# Mutational analysis of a minibinder against a YqcC-like protein

The starting design is a 94-residue helical minibinder that lies against a YqcC-like domain-containing protein from Litoribrevibacter, mainly through its first helix. The target sequence used may represent one domain of that protein.

Target: MTNTTSQQYVQIKQLLIDLENELMSLAVWSETPPSPEAFLSQQPFAYDTMTLVEWIQYIFIPKMSELIEMEGPLPSRCGISPMAEEYFKQSGLDISRLMGLLASIDQELGGLAEN

Starting design: SSSSDPNETPEERRRRVRREFDAYVSQVEIFIAFARADNPNLRESFDELEEIARSSREAVEEDPEADEELREEYAEKLRELEEKIRRVRREAFA

This is the structural model for those sequences.
Amino acid sequence: MTNTTSQQYVQIKQLLIDLENELMSLAVWSETPPSPEAFLSQQPFAYDTMTLVEWIQYIFIPKMSELIEMEGPLPSRCGISPMAEEYFKQSGLDISRLMGLLASIDQELGGLAEN
Amino acid sequence: SSSSDPNETPEERRRRVRREFDAYVSQVEIFIAFARADNPNLRESFDELEEIARSSREAVEEDPEADEELREEYAEKLRELEEKIRRVRREAFA
């Protein structure tokens, strides 16, 4: 039995939709998936075979969406924010909204309402 | 090694390596949840997860840019996650 409430699933689902839309708005969305071999990476976030955005786009979002549809156990954190900050460090893009979305996802996944 | 800045201070290197090691831990934590929810492919998902966790621990243990204290700290975190994976796997197939 999971500890995740229906409200948490709804909230995380909306955050994933917003995340997808923000990546499109920043024009970093990839039109072509990585090669099948790229998905075999053993490195964190597959940094040796794909970009962080490709990892979010083709692994994280689809798999999280599957978990939400099944009402399955969600991870307790995703830890993407520090990687995103470093990845976009020299890009010149305004990533403040993206970072806010990633932080909100981590907050919801933590399940620890410190309110 | 993985250094990308020849002027990087030892403190900057340690922070960068810690960030990289945190990414290994975060990935394993995410994938434990993915494996637990993958009912039709549960055995294969756990096989892959165990390989990723072991490989991550070995990468941490072998990283030449980390000091021994940092390697030991994160190797222990990953060993604990490997034990968690084994427990979760036993519960899933019990």
């Amino acid at each position: 039995m999971t500890n995740t409430t229906s409200q948490q699933y709804v909230q995380i689902k909306q955050l994933l939709i917003d995340l997808e839309n923000e990546l499109m708005s920043l024009a970093v969305w990839s039109e072509t998936p990585p090669s099948p071999e790229a998905f075999l990476s053993q490195q964190p976030f597959a940094y040796d075979t794909m970009t962080l955005v490709e990892w979010i786009q083709y692994i994280f979002i689809p798999k999280m969406s599957e978990l939400i549809e099944m009402e399955g156990p969600l991870p307790s954190r995703c830890g993407i924010s520090p990687m995103a900050e470093e990845y976009f460090k020299q890009s010149g893009l305004d990533i403040s909204r993206l970072m806010g979305l990633l932080a909100s996802i981590d907050q919801e996944l933590g399940g620890l309402a410190e309110n | 090694s993985s250094s990308s800045d020849p002027n990087e201070t030892p403190e900057e290197r340690r922070r960068r390596v810690r960030r990289e090691f945190d990414a290994y831990v975060s990935q394993v934590e995410i994938f434990i949840a993915f494996a637990r929810a993958d009912n039709p492919n549960l055995r294969e998902s756990f096989d892959e997860l165990e390989e990723i966790a072991r490989s991550s621990r070995e990468a941490v243990e072998e990283d030449p840019e980390a000091d021994e204290e940092l390697r030991e700290e994160y190797a222990e975190k990953l060993r604990e996650l490997e034990e968690k994976i084994r427990r979760v796997r036993r519960e899933a197939f019990a």

At one end of this helix, binder Arg19 forms a salt bridge with target Glu86. Binder Ala23, Tyr24 and Gln27 gather around the target loop bearing Pro44 and Phe45, while binder Ser26 and Glu29 engage target Arg77. Further along, binder Ile30 and Ala33 meet the target loop around Pro75, and binder Phe34 and Ala37 rest on the target helix carrying Leu67. The second helix contributes Glu51, against target Gln42.

All structures and outcomes here are computed predictions, not measurements. Each mutant is made from, and compared with, the best design so far, called the incumbent.

## 1. Q27F+I52E

Binder Gln27 packs against target Pro44 and hydrogen-bonds to the Phe45 backbone, while binder Ile52 grazes target Gln42. The modelled interaction becomes much weaker, and the mutant has no reliable pose. Phenylalanine cannot supply a side-chain hydrogen bond, which may matter, although the new charge at 52 could also contribute.

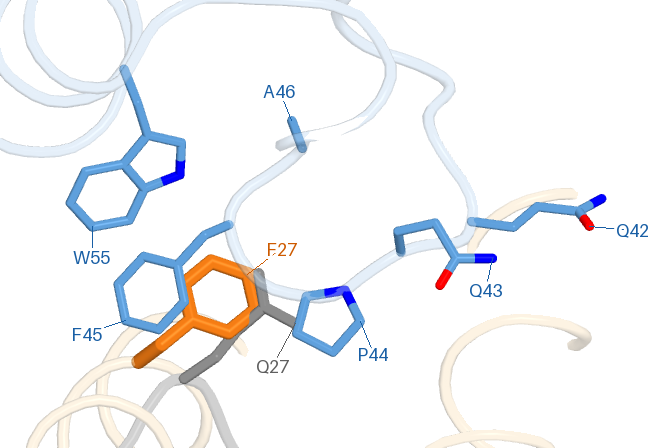
Q27F near target Pro44 and Phe45, with the old side chain gray, the new one orange and target residues blue. Dashes in these pictures mark polar contacts in a single prediction; the text counts only contacts that most of the models share.

## 2. Q27M+E29W+S55R

Gln27 is replaced along with binder Glu29, which pairs with target Arg77, and binder Ser55, at the fringe of target Gln42. The modelled interaction weakens, with no trustworthy placement of the binder. Removing both a hydrogen bond and a salt bridge is a plausible cause, but the mutations cannot be separated.

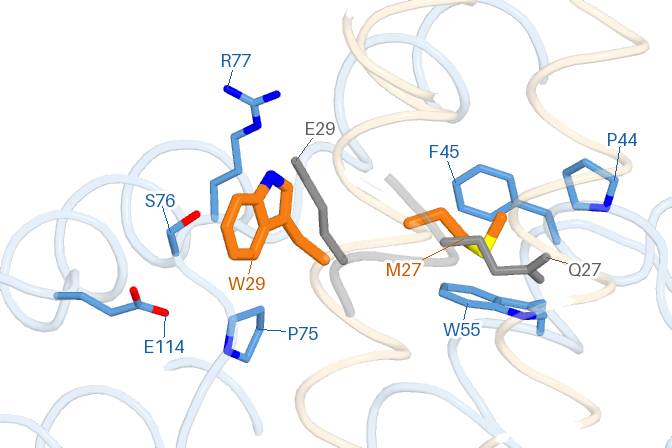
Q27M and E29W with target Pro44, Phe45 and Arg77.

## 3. Q27L

Here binder Gln27, the partner of target Pro44 and Phe45, changes alone. A large loss of modelled strength follows, and the pose becomes uncertain. Leucine is similar in size but branched and nonpolar, suggesting that hydrophobic bulk is no substitute for the glutamine's shape and backbone hydrogen bond.

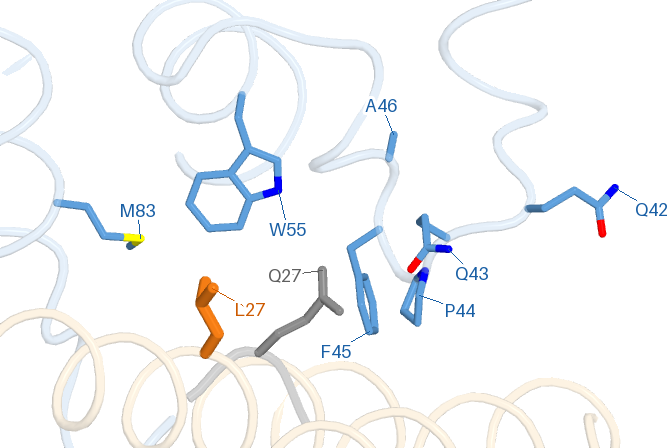
Q27L beside target Pro44, Phe45 and Trp55.

## 4. E51R

This mutation reverses the charge of binder Glu51, which lies against target Gln42. The modelled interaction is essentially unchanged, and the incumbent stays. Arg51 only brushes Gln42, so the original contact probably contributes little.

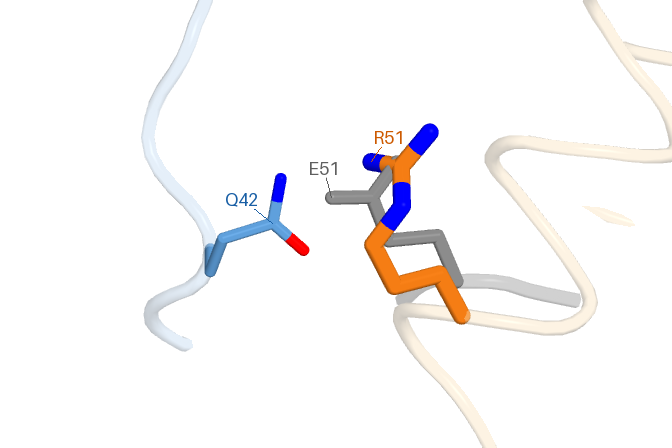
E51R beside target Gln42.

## 5. Q27S+E29Y+A33M

Binder Gln27 contacts target Pro44 and Phe45, binder Glu29 pairs with target Arg77, and binder Ala33 sits on target Leu74 and Pro75. Replacing them together makes the modelled interaction far weaker and leaves no dependable pose. Serine may be too short to reach the backbone, tyrosine cannot form the salt bridge, and methionine may crowd the loop.

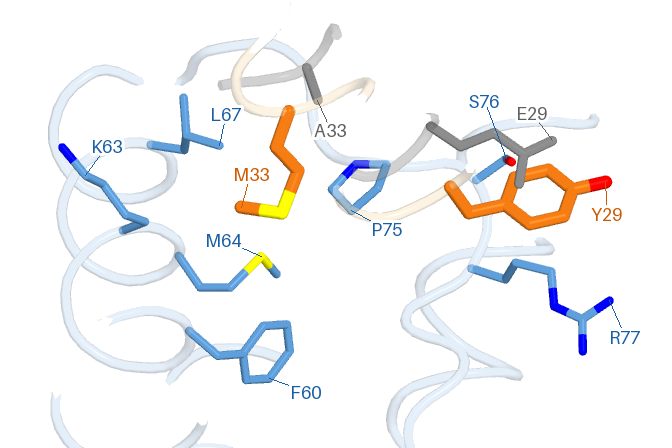
A33M and E29Y among target Leu67, Pro75 and Arg77.

## 6. S26E

Binder Ser26 hydrogen-bonds to target Arg77. With glutamate there, the modelled interaction weakens sharply and the binder cannot be placed with confidence. Although an acid might seem a natural partner for arginine, the longer side chain probably lacks room against this loop.

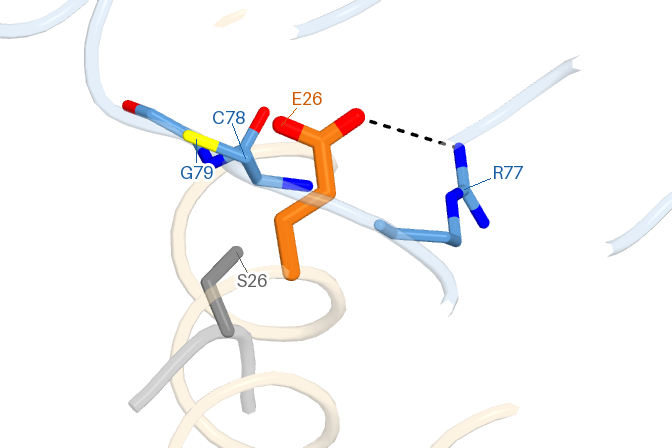
S26E next to target Arg77, Cys78 and Gly79.

## 7. D5N

Binder Asp5 lies in a loop with no persistent target contact. Its replacement leaves the modelled strength about level and is not retained. Asn5 also stays clear of the target, and a new contact between binder Ala23 and target Met83 brings no evident benefit.

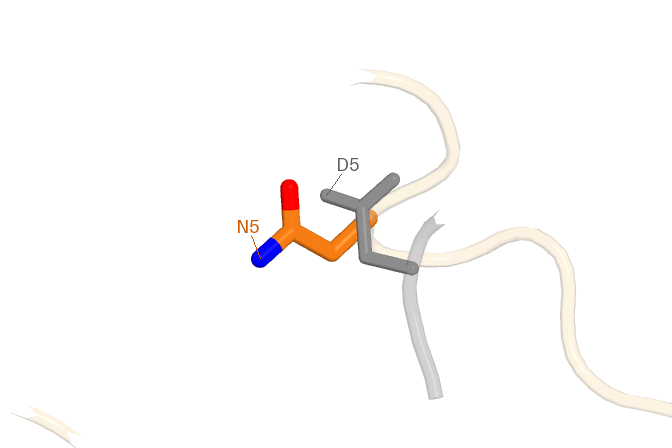
D5N, with the old binder laid onto the new pose and no target residue close enough to draw.

## 8. Q27H+I30L

Binder Gln27, on the target's Pro44 loop, changes together with binder Ile30, which packs against target Pro75 and Cys78. The modelled interaction gets stronger, and this mutant becomes the incumbent.

His27 keeps the hydrogen bond to the target's Phe45 backbone and packs against both Pro44 and Phe45. Leu30 retains target Pro75 and reaches Trp55 and Phe60. Histidine seems to combine polarity with a flat packing surface, while leucine, branching further from the backbone, may extend better into the aromatic patch. Neither mutation can be credited alone.

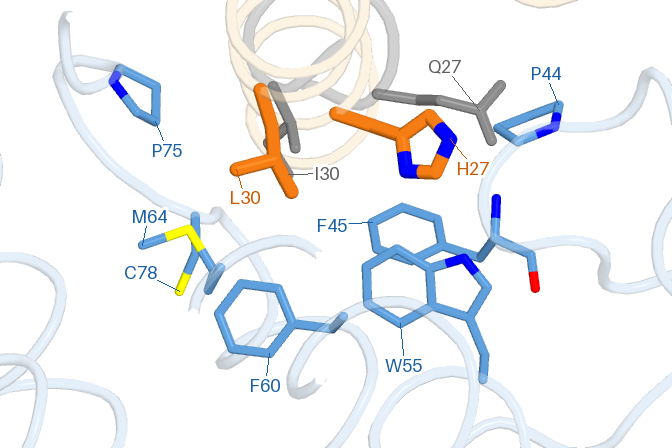
I30L and Q27H with target Pro44, Phe45, Trp55, Phe60 and Pro75.

## 9. R16H+E48N

Binder Arg16 has no lasting target contact, and binder Glu48 merely skims target Leu40. The modelled interaction is much weaker, and no convincing pose emerges. The contacts do not explain this loss.

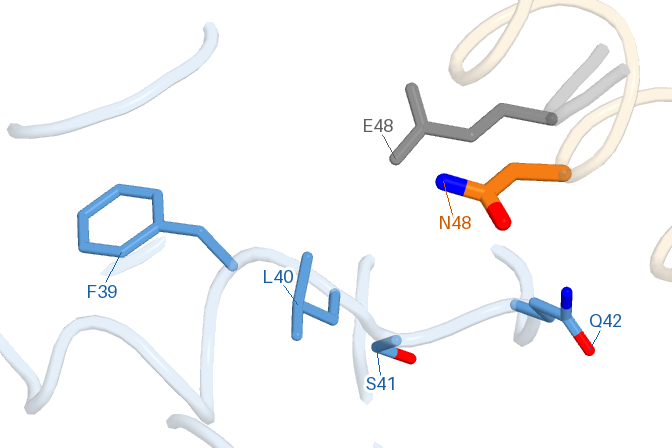
E48N near target Leu40 and Gln42, with the mutant laid onto the earlier design's pose.

## 10. S56Y

Ser56, on the binder's second helix, makes only glancing contact with target Pro44. Tyrosine makes the modelled interaction much stronger and is carried forward.

Tyr56 packs against target Pro44 and hydrogen-bonds to the Gln42 backbone. It probably spans a gap that serine cannot, laying its ring against the proline and offering its hydroxyl to the main chain. Elsewhere, binder Arg19 gains packing with target Glu86, and binder Arg36 with target Pro73.

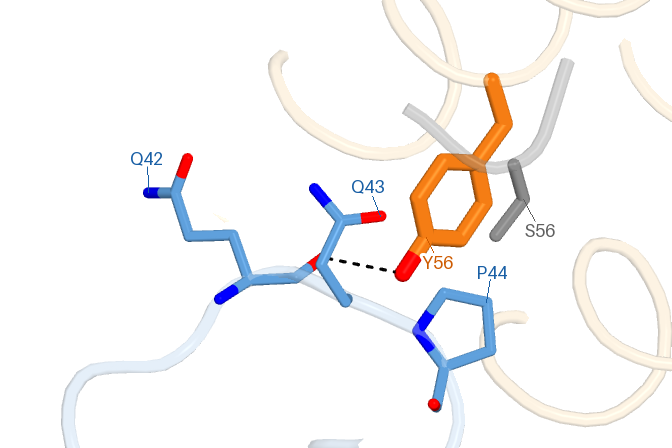
S56Y against target Gln42, Gln43 and Pro44.

## 11. V25Q+L30W+F34E

Binder Val25 grazes target Arg77. Binder Leu30 contacts target Trp55, Phe60, Pro75 and Cys78, and binder Phe34 covers target Lys63, Met64 and Leu67. Modelled strength falls steeply, and the pose is no longer reliable. Tryptophan may overfill the site at 30, and glutamate puts a charge on a largely nonpolar surface; either could be responsible.

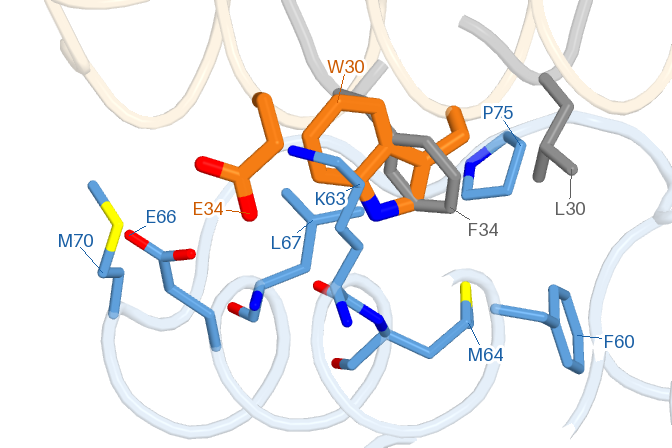
L30W and F34E near target Phe60, Met64, Leu67 and Pro75, with the mutant laid onto the earlier design's pose.

## 12. V17I+N39V+P64E

Binder Val17, in the first helix, and Asn39 and Pro64, in loops, make no steady contact with the target. The modelled interaction strengthens, so all three mutations pass into the incumbent. The new residues make no steady contact either. An effect on the binder's own fold is possible, but the interface offers no explanation.

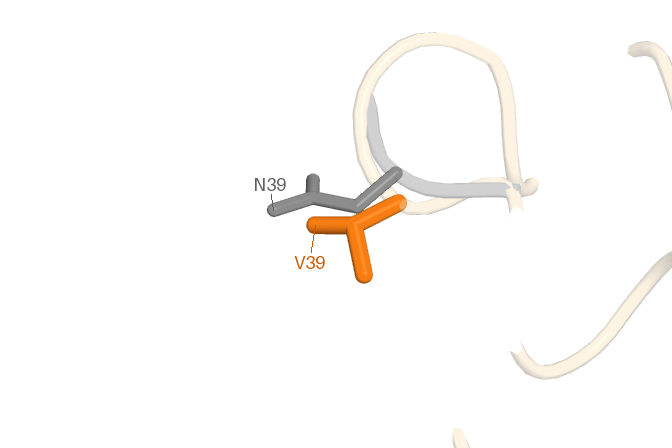
N39V, with no target residue close enough to draw.

## 13. S26Q+A33L+E48L

Binder Ser26 hydrogen-bonds to target Arg77, binder Ala33 rests on target Pro75, and binder Glu48 lightly touches target Gln42. The result is a far weaker modelled interaction without a settled pose. As in mutants 5 and 6, a small residue facing the target's loop has grown, so crowding is a reasonable suspicion, though Leu48 may share the blame.

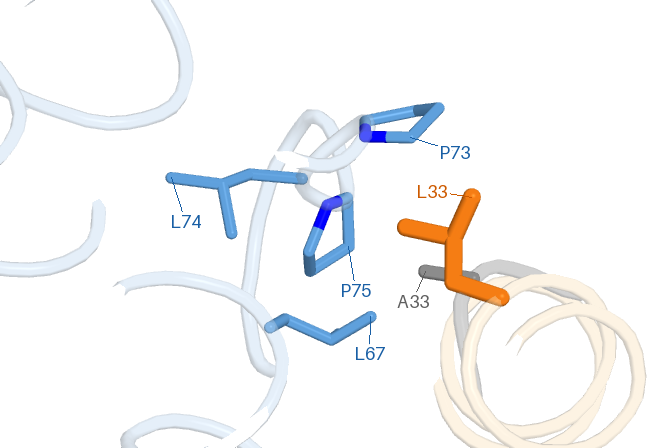
A33L beside target Leu67, Leu74 and Pro75.

## 14. H27A+F31Q+E51R

In the incumbent, binder His27 packs against target Pro44, binder Phe31 brushes target Trp55 and Ile59, and binder Glu51 has no steady partner. The modelled interaction gets weaker, though a pose survives.

Ala27 touches target Pro44 and Phe45, while Gln31 and Arg51 make no lasting contact. Binder Ser26 and Leu30 gain target Phe45, and binder Glu48 hydrogen-bonds to target Gln42, but binder Ala23 loses Pro44. Since E51R alone was neutral earlier, removing the two rings is the likelier cause.

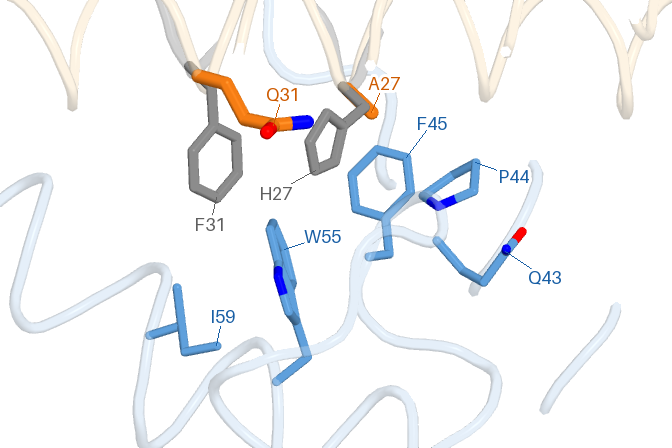
H27A and F31Q with target Pro44, Phe45, Trp55 and Ile59.

## 15. F31Y+F34H+A37R

Binder Phe31 borders target Trp55 and Ile59, binder Phe34 lies on target Lys63, Met64 and Leu67, and binder Ala37 meets target Leu67 and Met70. These mutations greatly weaken the modelled interaction, leaving the placement uncertain. Each adds polarity against a mostly hydrophobic surface, which may account for their joint cost.

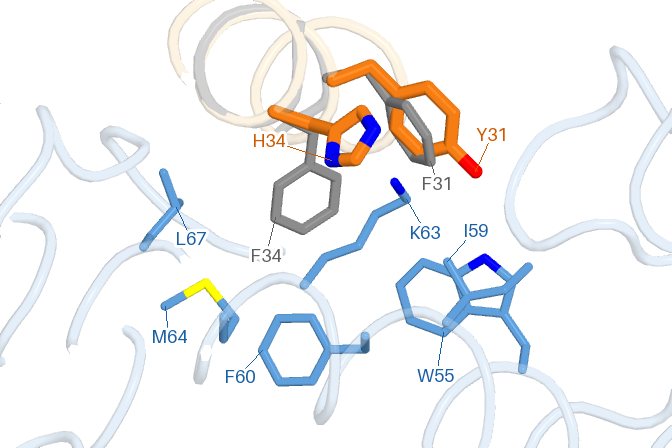
F34H and F31Y near target Trp55, Ile59, Met64 and Leu67, with the mutant laid onto the earlier design's pose.

## 16. S26A

This mutation removes the hydroxyl of binder Ser26, hydrogen-bonded to target Arg77. The modelled interaction holds about steady, and the incumbent keeps its serine. Ala26 makes only light contact with target Phe45, Arg77, Cys78 and Gly79. Given the losses in mutants carrying glutamate or glutamine here, small size appears to matter more than the hydrogen bond.

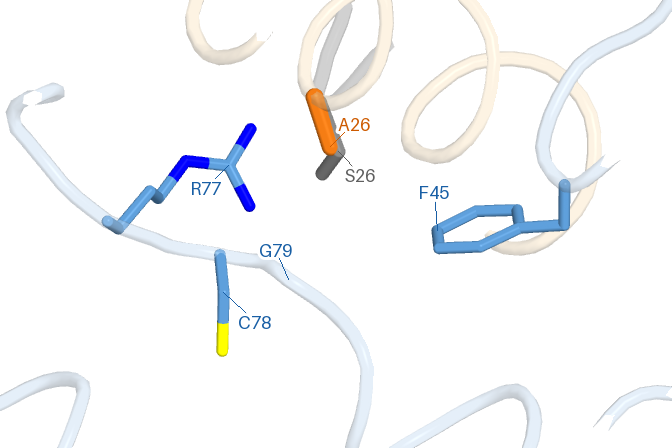
S26A with target Phe45, Arg77, Cys78 and Gly79.

## 17. F34I

Binder Phe34, spread across target Lys63, Met64 and Leu67, becomes isoleucine. A much weaker modelled interaction results, with no credible pose. Hydrophobicity alone thus seems insufficient. Together with the glutamate and histidine mutants, this suggests that the site needs a broad, nonpolar ring.

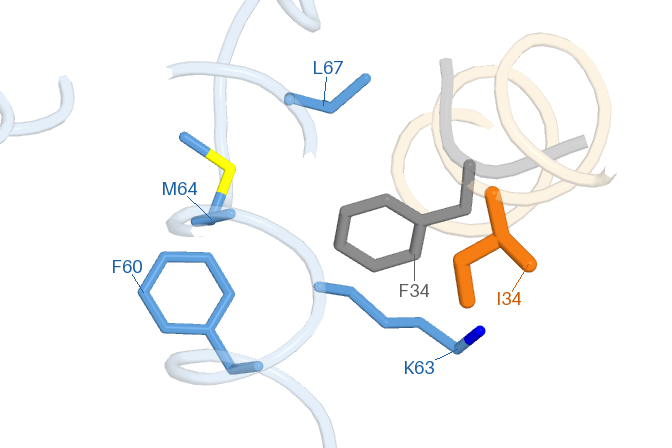
F34I near target Lys63, Met64 and Leu67, with the mutant laid onto the earlier design's pose.

## 18. Y24F+L30N

Binder Tyr24 packs against target Pro44, and binder Leu30 against target Trp55, Phe60 and Pro75. The modelled interaction weakens greatly, and the pose is in doubt. Phenylalanine preserves the ring at 24, so a polar asparagine in the hydrophobic site is the more likely cause, although neither mutation is tested alone.

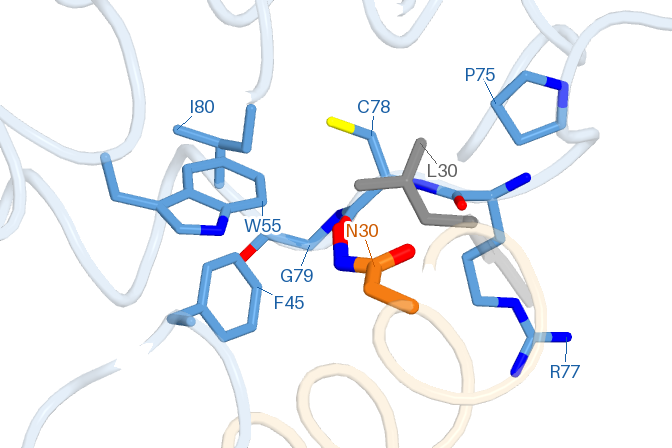
L30N among target Phe45, Trp55, Pro75 and Cys78.

## What the target asks of a binder

The best design overall is mutant 12, carrying V17I+Q27H+I30L+N39V+S56Y+P64E. Its modelled interaction is much stronger than that of the starting design, and its interface is predicted with confidence.

Final design: SSSSDPNETPEERRRRIRREFDAYVSHVELFIAFARADVPNLRESFDELEEIARSYREAVEEDEEADEELREEYAEKLRELEEKIRRVRREAFA

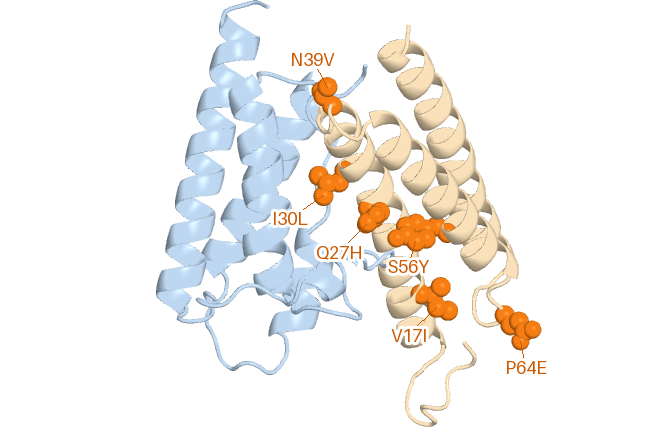
The final complex, with the target pale blue, the binder pale orange and side chains that differ from the start as orange spheres.

The predictions favor a nonpolar center, with leucine at binder position 30 against target Trp55, Phe60 and Pro75, and phenylalanine at 34 across target Lys63, Met64 and Leu67. At the target's Pro44 loop, they favor side chains able both to pack and to hydrogen-bond. Tyr56 is the clearest case. His27 is supported only in combination with Leu30, and its hydrogen bond is not consistently seen in later models.

Binder position 26 is best kept small, as probably are 33 and 37. Salt bridges flank the final interface, from binder Arg19 to target Glu86 and from binder Asp22 and Glu29 to target Arg77, although none is tested in isolation. The predictions argue against long side chains at 26, purely hydrophobic bulk at 27, polar or oversized residues at 30, and giving up the phenylalanine at 34.